User: The target is a BrnT family toxin.

Target sequence: MRLTFDPAKNARNIQERGLPFTMVENFDWQHALIMEDTRQDYGERRFRAFGRIEDRLFAMVFTTRDDALHIISFRKANKREEKRYGQSN

Starting minibinder sequence: NNKTNNMLAILALLFYVKLLTLMERLLEESRRRGKKGKGYTFEQIREVLLKEKEKEVEKVLKKLTPKERKKFLEIIEKRWKTAMKVLKERM

All structures here are computed rather than measured, as is every judgment that a substitution strengthens, weakens or preserves binding.

What does L20I do in the binder's first helix?

Model: Leu20 only grazes the target's Arg45 and Phe47. Isoleucine is predicted to be deleterious, and the variant has no reliable modelled pose. Branching close to the backbone may suit this helical site less well than leucine's shape does.

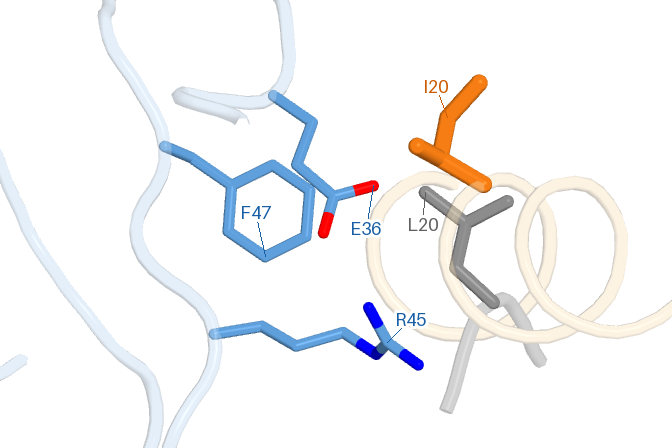
L20I near target Glu36, Arg45 and Phe47, with the old side chain in gray, the new one in orange and target residues in blue. Throughout, dashed lines are the polar contacts of just the one model drawn; some don't hold up in repeat predictions, and the text doesn't count them.

User: What about A9Q?

Model: Ala9 rests against the target's Trp29 and Gln30. The variant underperforms in silico and cannot be placed on the target with confidence. The helix probably lies too close to this target loop to accommodate glutamine easily.

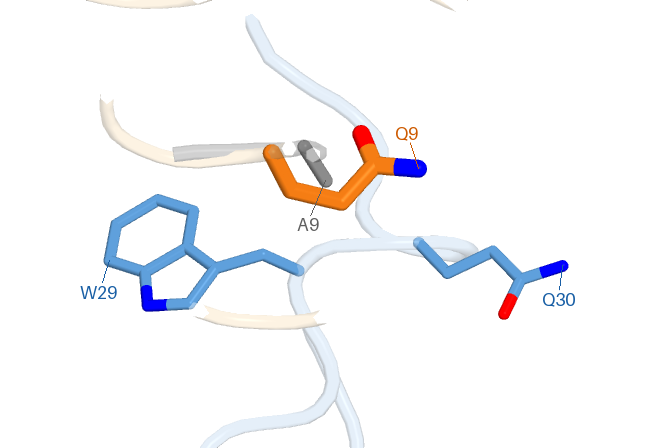
A9Q beside target Trp29 and Gln30.

User: How does L14T compare?

Model: Leu14 lies against the target's Met1, Thr64 and Asp67. The substitution is predicted to be neutral, so the parent sequence stays as it is. Thr14 retains only the Met1 contact. Elsewhere, binder Tyr16 meets target Ile34, binder Glu24 approaches the like-charged target Glu36, and binder Asn6 loses its packing against target Trp29. Leucine's full reach seems dispensable here.

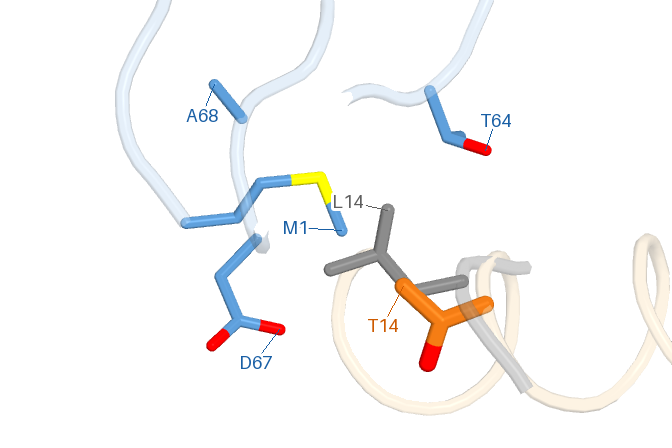
L14T with target Met1, Thr64, Asp67 and Ala68.

User: And an aromatic ring at position 20, with L20Y?

Model: Leu20 makes only glancing contact with target Arg45 and Phe47. With tyrosine, the binder is predicted to bind far more weakly, and no dependable pose emerges. Together with the isoleucine result, this suggests a space that is sensitive to shape and has little room for a large, rigid ring.

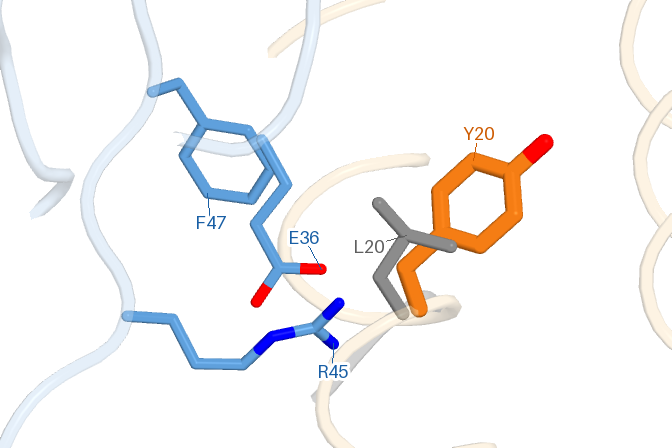
L20Y near target Glu36, Arg45 and Phe47.

User: What happens with L11S?

Model: Leu11 just brushes the target's Met1. Predicted binding is essentially unchanged, and the substitution is not kept. Ser11 has no lasting contact with the target, and binder Asn6 no longer leans on target Trp29. Position 11 appears peripheral enough to accept a small polar residue.

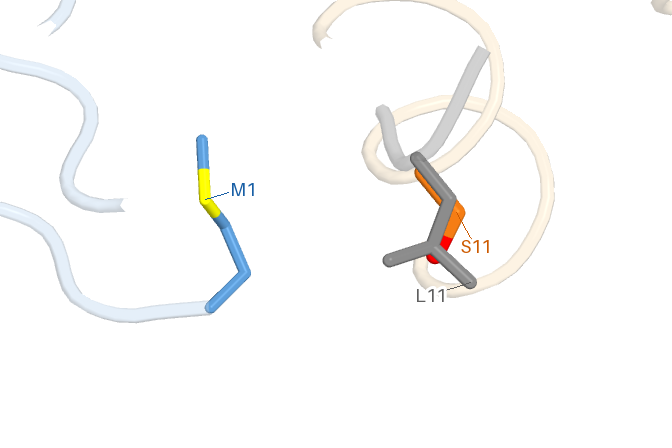
L11S beside target Met1.

User: What does serine do at position 18, in K18S?

Model: Lys18 has no persistent target contact in the parent sequence. Even so, the substitution is predicted to diminish binding, and the variant's pose is uncertain. The contacts do not explain this. Serine may weaken the helix, or the lysine may offer a longer-range attraction to target Asp67.

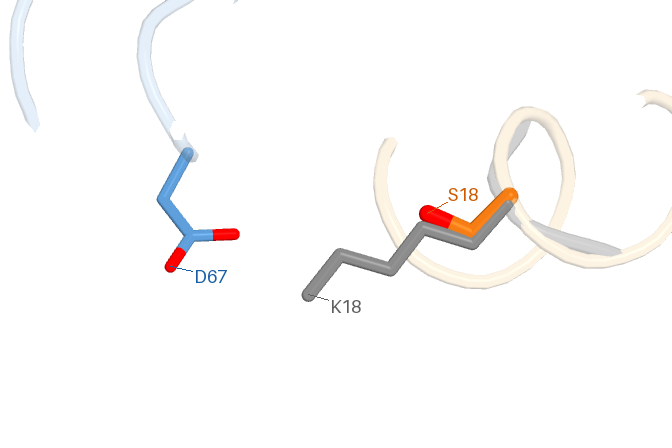
K18S near target Asp67, with the variant superimposed on the pose of the parent sequence.

User: What about R79N, in the binder's third helix?

Model: Arg79 lightly touches the target's Ala32 and Ile34. The variant performs about like the parent sequence in silico and is not carried forward. The shorter Asn79 makes no consistent target contact, which suggests that the arginine contributes little in this setting.

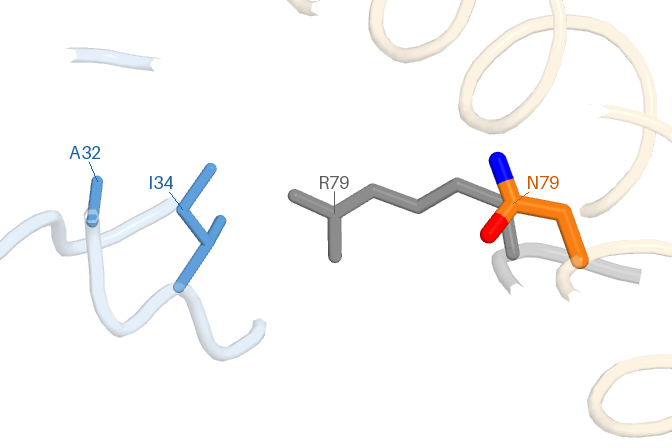
R79N with target Ala32 and Ile34.

User: Back in the first helix, how does E24G fare?

Model: Glu24 makes marginal contact with target Arg45. The variant is predicted to bind far more tightly and becomes the parent sequence. Gly24 itself only skims target Glu36 and Arg45, but packing develops along the helix: binder Tyr16 meets target Ile34, binder Val17 reaches target Phe62, and binder Leu20 meets target Met35. Meanwhile, binder Asn6 loses its hydrogen bonds to the backbone of target Phe27 and Trp29, along with its packing on Trp29.

Removing bulk and negative charge near target Glu36 probably lets the helix settle against the target's strands, outweighing glycine's usual cost to helix stability.

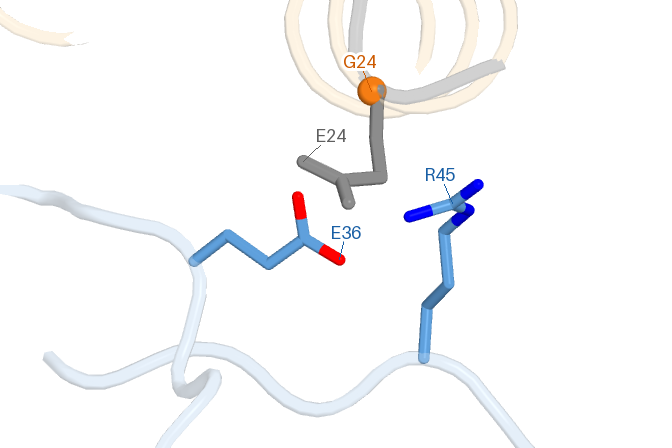
E24G near target Glu36 and Arg45, with the Glu24 binder superimposed on the variant's pose.

User: What does V17F do on this background?

Model: Val17 nestles among Phe47, Phe62 and Thr64 on the target's strands. Phenylalanine is predicted to be strongly deleterious, leaving no trustworthy pose. Valine probably fills the available space already, so a ring would push the helix away despite being hydrophobic.

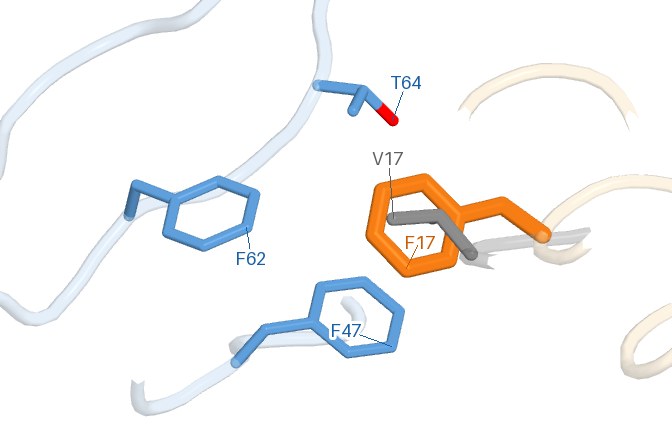
V17F among target Phe47, Phe62 and Thr64.

User: And the same ring one turn earlier, with L13F?

Model: Leu13 sits against the target's Trp29 and Phe62. This variant underperforms by a wide margin in silico, and its position on the target is unresolved. Crowding is the likely cause, since the target's own aromatic rings may leave no room for another.

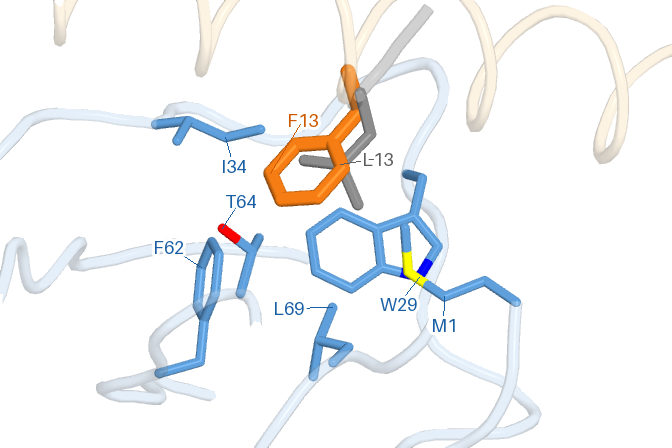
L13F with target Met1, Trp29, Ile34, Phe62, Thr64 and Leu69.

User: What is the effect of E28N?

Model: Binder Glu28 forms a salt bridge with target Arg45. Asparagine is predicted to diminish binding. Asn28 has no stable target contact, and the salt bridge from binder Arg90 to target Glu36 also disappears, as does the packing of binder Leu20 on target Met35. Gains elsewhere, including binder Ile10 against target Trp29, apparently fail to make up for the lost charge pairing.

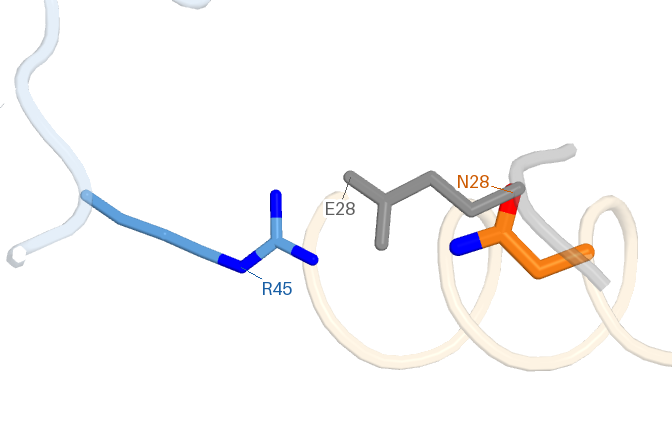
E28N beside target Arg45.

User: How about R25P?

Model: Binder Arg25 places its positive charge close to that of target Arg45. The proline variant is predicted to bind more weakly. Pro25 scarcely reaches Arg45, binder Glu28 loses its salt bridge, and binder Tyr16 and Leu20 come away from target Ile34 and Met35, although binder Asn6 regains its hydrogen bonds. Proline lacks the backbone hydrogen that a helix relies on, so distortion probably outweighs any relief from repulsion.

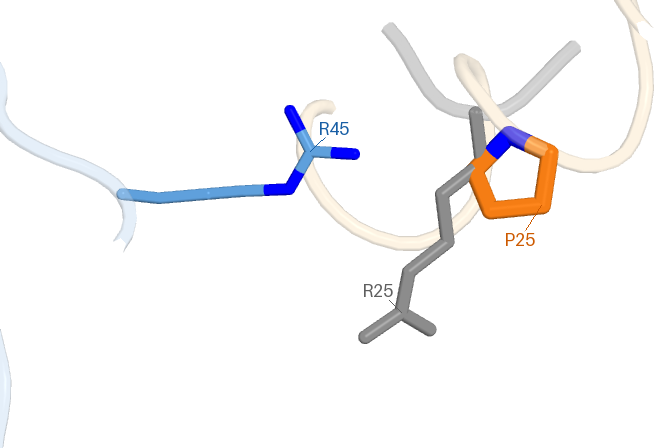
R25P beside target Arg45.

User: What comes of V17Q?

Model: Val17 contacts the target's Phe47, Phe62 and Thr64. Glutamine is predicted to diminish binding sharply, and no pose can be assigned with confidence. It would bring a longer, polar side chain onto a mostly nonpolar patch. Like the phenylalanine result, this points to a site that prefers a compact hydrophobic residue.

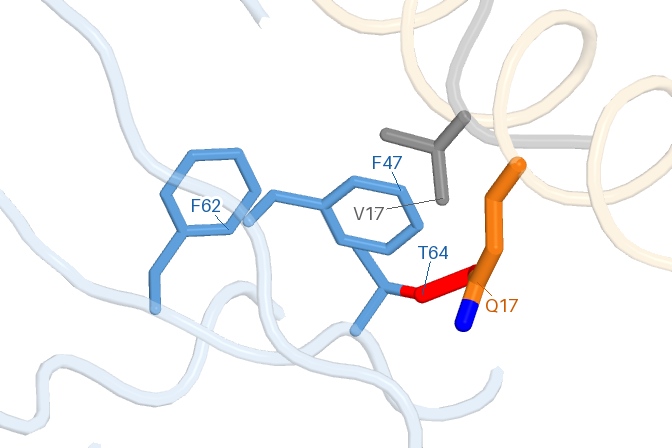
V17Q among target Phe47, Phe62 and Thr64.

User: What does I10F do?

Model: Ile10 rests on the target's Met1. The substitution is predicted to be beneficial and joins E24G in the parent sequence. Phe10 keeps the Met1 contact and extends to target Trp29 and Leu69, so the ring seems to fill hydrophobic space that isoleucine leaves open.

Its neighbors adjust as well. Binder Leu13 shifts from target Phe62 to Ile34, binder Leu14 shifts from target Met1 to Asp67, and binder Lys18 forms a salt bridge with that aspartate. Binder Leu20 leaves target Met35.

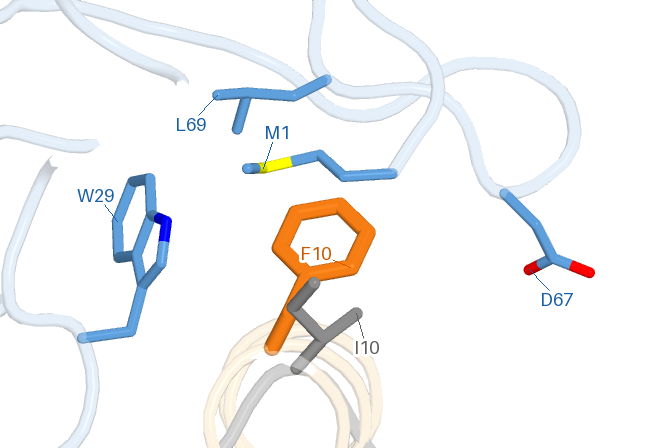
I10F with target Met1, Trp29, Asp67 and Leu69.

User: What about reversing a charge with R25E?

Model: Arg25 still sits near the like-charged target Arg45. The reversal is predicted to be neutral and is not adopted. Glu25 only brushes Arg45, without forming a salt bridge. Charge seems to matter little here, consistent with proline having acted through the backbone.

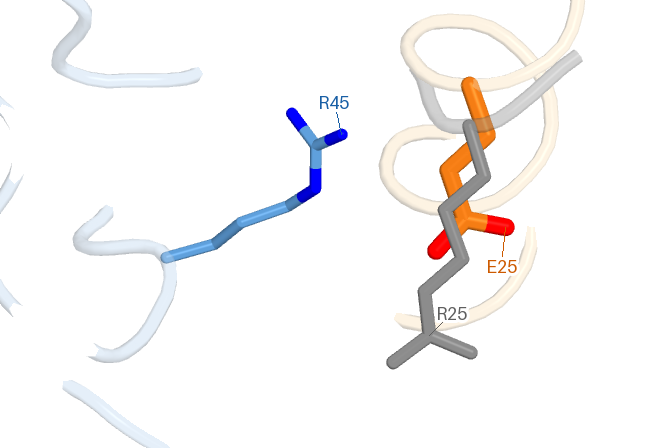
R25E beside target Arg45.

User: How does E28Y fare?

Model: Glu28 is paired with target Arg45 in a salt bridge. The tyrosine variant underperforms in silico. Tyr28 finds no steady partner on the target, binder Arg25 is no longer close to target Arg45, and binder Ile75 loses contact with target Gln30. Neither a small amide nor a large ring replaces glutamate, which suggests that its negative charge is what counts.

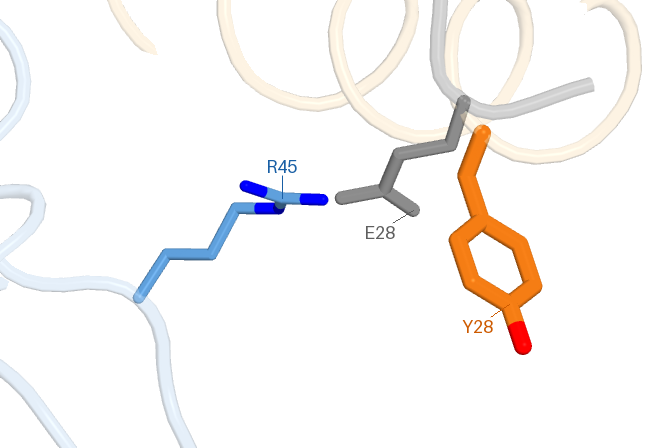
E28Y beside target Arg45.

User: And L14R?

Model: In the current parent sequence, Leu14 lies against target Asp67. Arginine is predicted to be deleterious. Despite its opposite charge, Arg14 merely grazes target Asp66 and Asp67, while binder Lys18 loses its salt bridge to Asp67 and binder Leu13 moves from target Ile34 to Phe62. Since threonine is tolerated on the starting background, the trouble is probably a long, positive side chain disturbing the neighboring lysine's pairing.

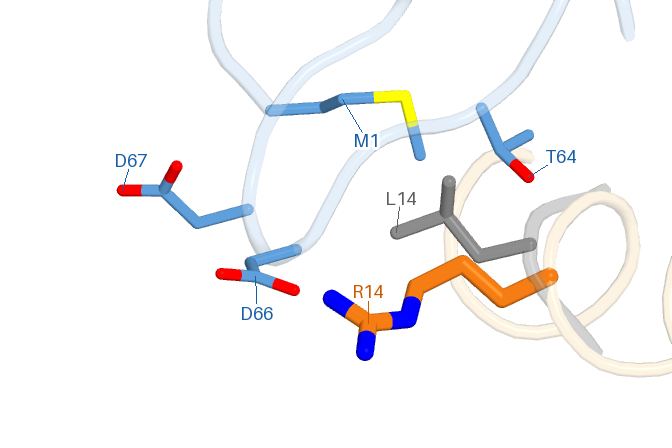
L14R with target Met1, Thr64, Asp66 and Asp67.

User: What happens with L13V?

Model: Leu13 now contacts the target's Trp29 and Ile34. Valine is predicted to boost binding, and this variant becomes the parent sequence. Val13 keeps the same partners, while binder Phe10 additionally reaches target Leu3 and binder Ile75 leaves target Gln30. A shorter side chain may let the nearby ring seat more deeply, which also fits the large predicted penalty for phenylalanine at position 13.

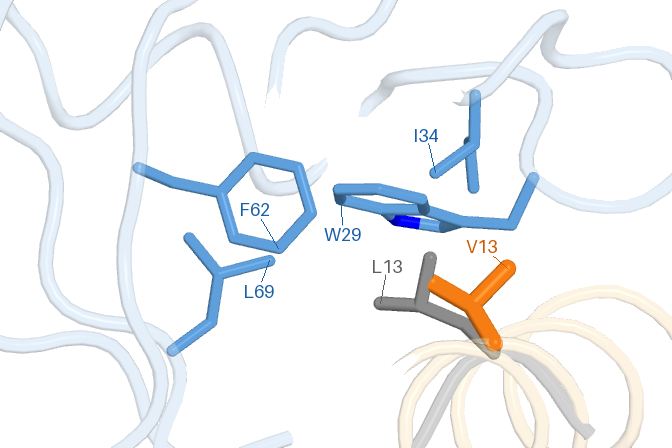
L13V with target Trp29, Ile34, Phe62 and Leu69.

User: What is the effect of T21E?

Model: Thr21 leans on target Arg45. Predicted binding stays about the same, so threonine is retained. Glu21 lies against target Arg45 and Phe47 but forms no salt bridge. The added packing may be offset by the cost of partly shielding a charge from water.

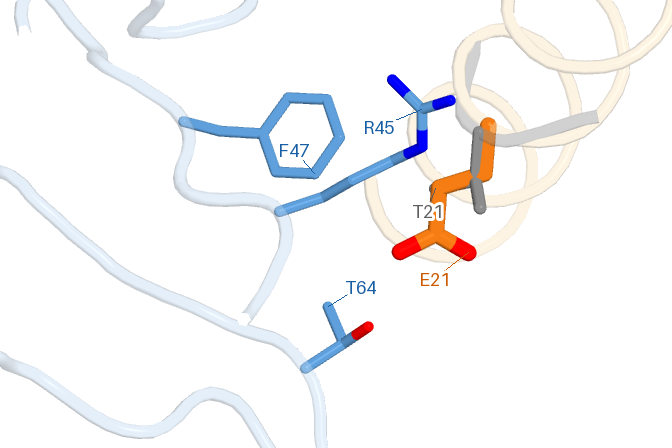
T21E with target Arg45, Phe47 and Thr64.

User: Which design ranks best overall, and what does this target want from a binder?

Model: The best design combines E24G, I10F and L13V, and is predicted to bind far more tightly than the starting minibinder, with a confidently modelled interface.

Final sequence: NNKTNNMLAFLAVLFYVKLLTLMGRLLEESRRRGKKGKGYTFEQIREVLLKEKEKEVEKVLKKLTPKERKKFLEIIEKRWKTAMKVLKERM

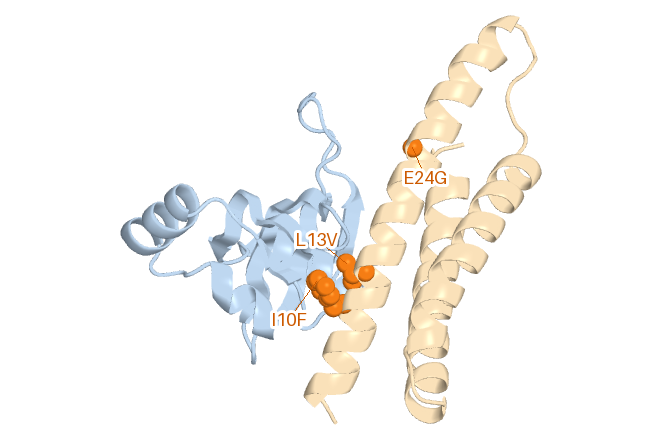
The whole final complex, with the target in pale blue, the binder in pale orange and the side chains that differ from the start as orange spheres.

The predictions favor a helix whose hydrophobic face is closely matched in size to the target's strands and the loop bearing Trp29. Binder position 10 suits an aromatic ring that reaches target Met1, Leu3, Trp29 and Leu69. Its neighbors do best when compact: alanine at 9 against target Trp29 and Gln30, valine at 13 against target Trp29 and Ile34, and valine at 17 against target Phe47, Phe62 and Thr64. Leucine is preferred at 20, beside target Phe47, and glycine is much preferred to glutamate at 24, near target Glu36.

Around this core, the models favor salt bridges from binder Lys18 to target Asp67 and from binder Glu28 to target Arg45. Binder Asn6 and Arg79 also hydrogen-bond to the backbone of the target's Trp29 loop in the final model, though no variant shows those bonds to be essential. Binder positions 11, 14, 21 and 25 each tolerate a polar replacement.

The predictions argue against bulkier side chains at binder positions 9, 13, 17 and 20, isoleucine at 20, arginine at 14, proline at 25, and removing the charge at 18 or 28.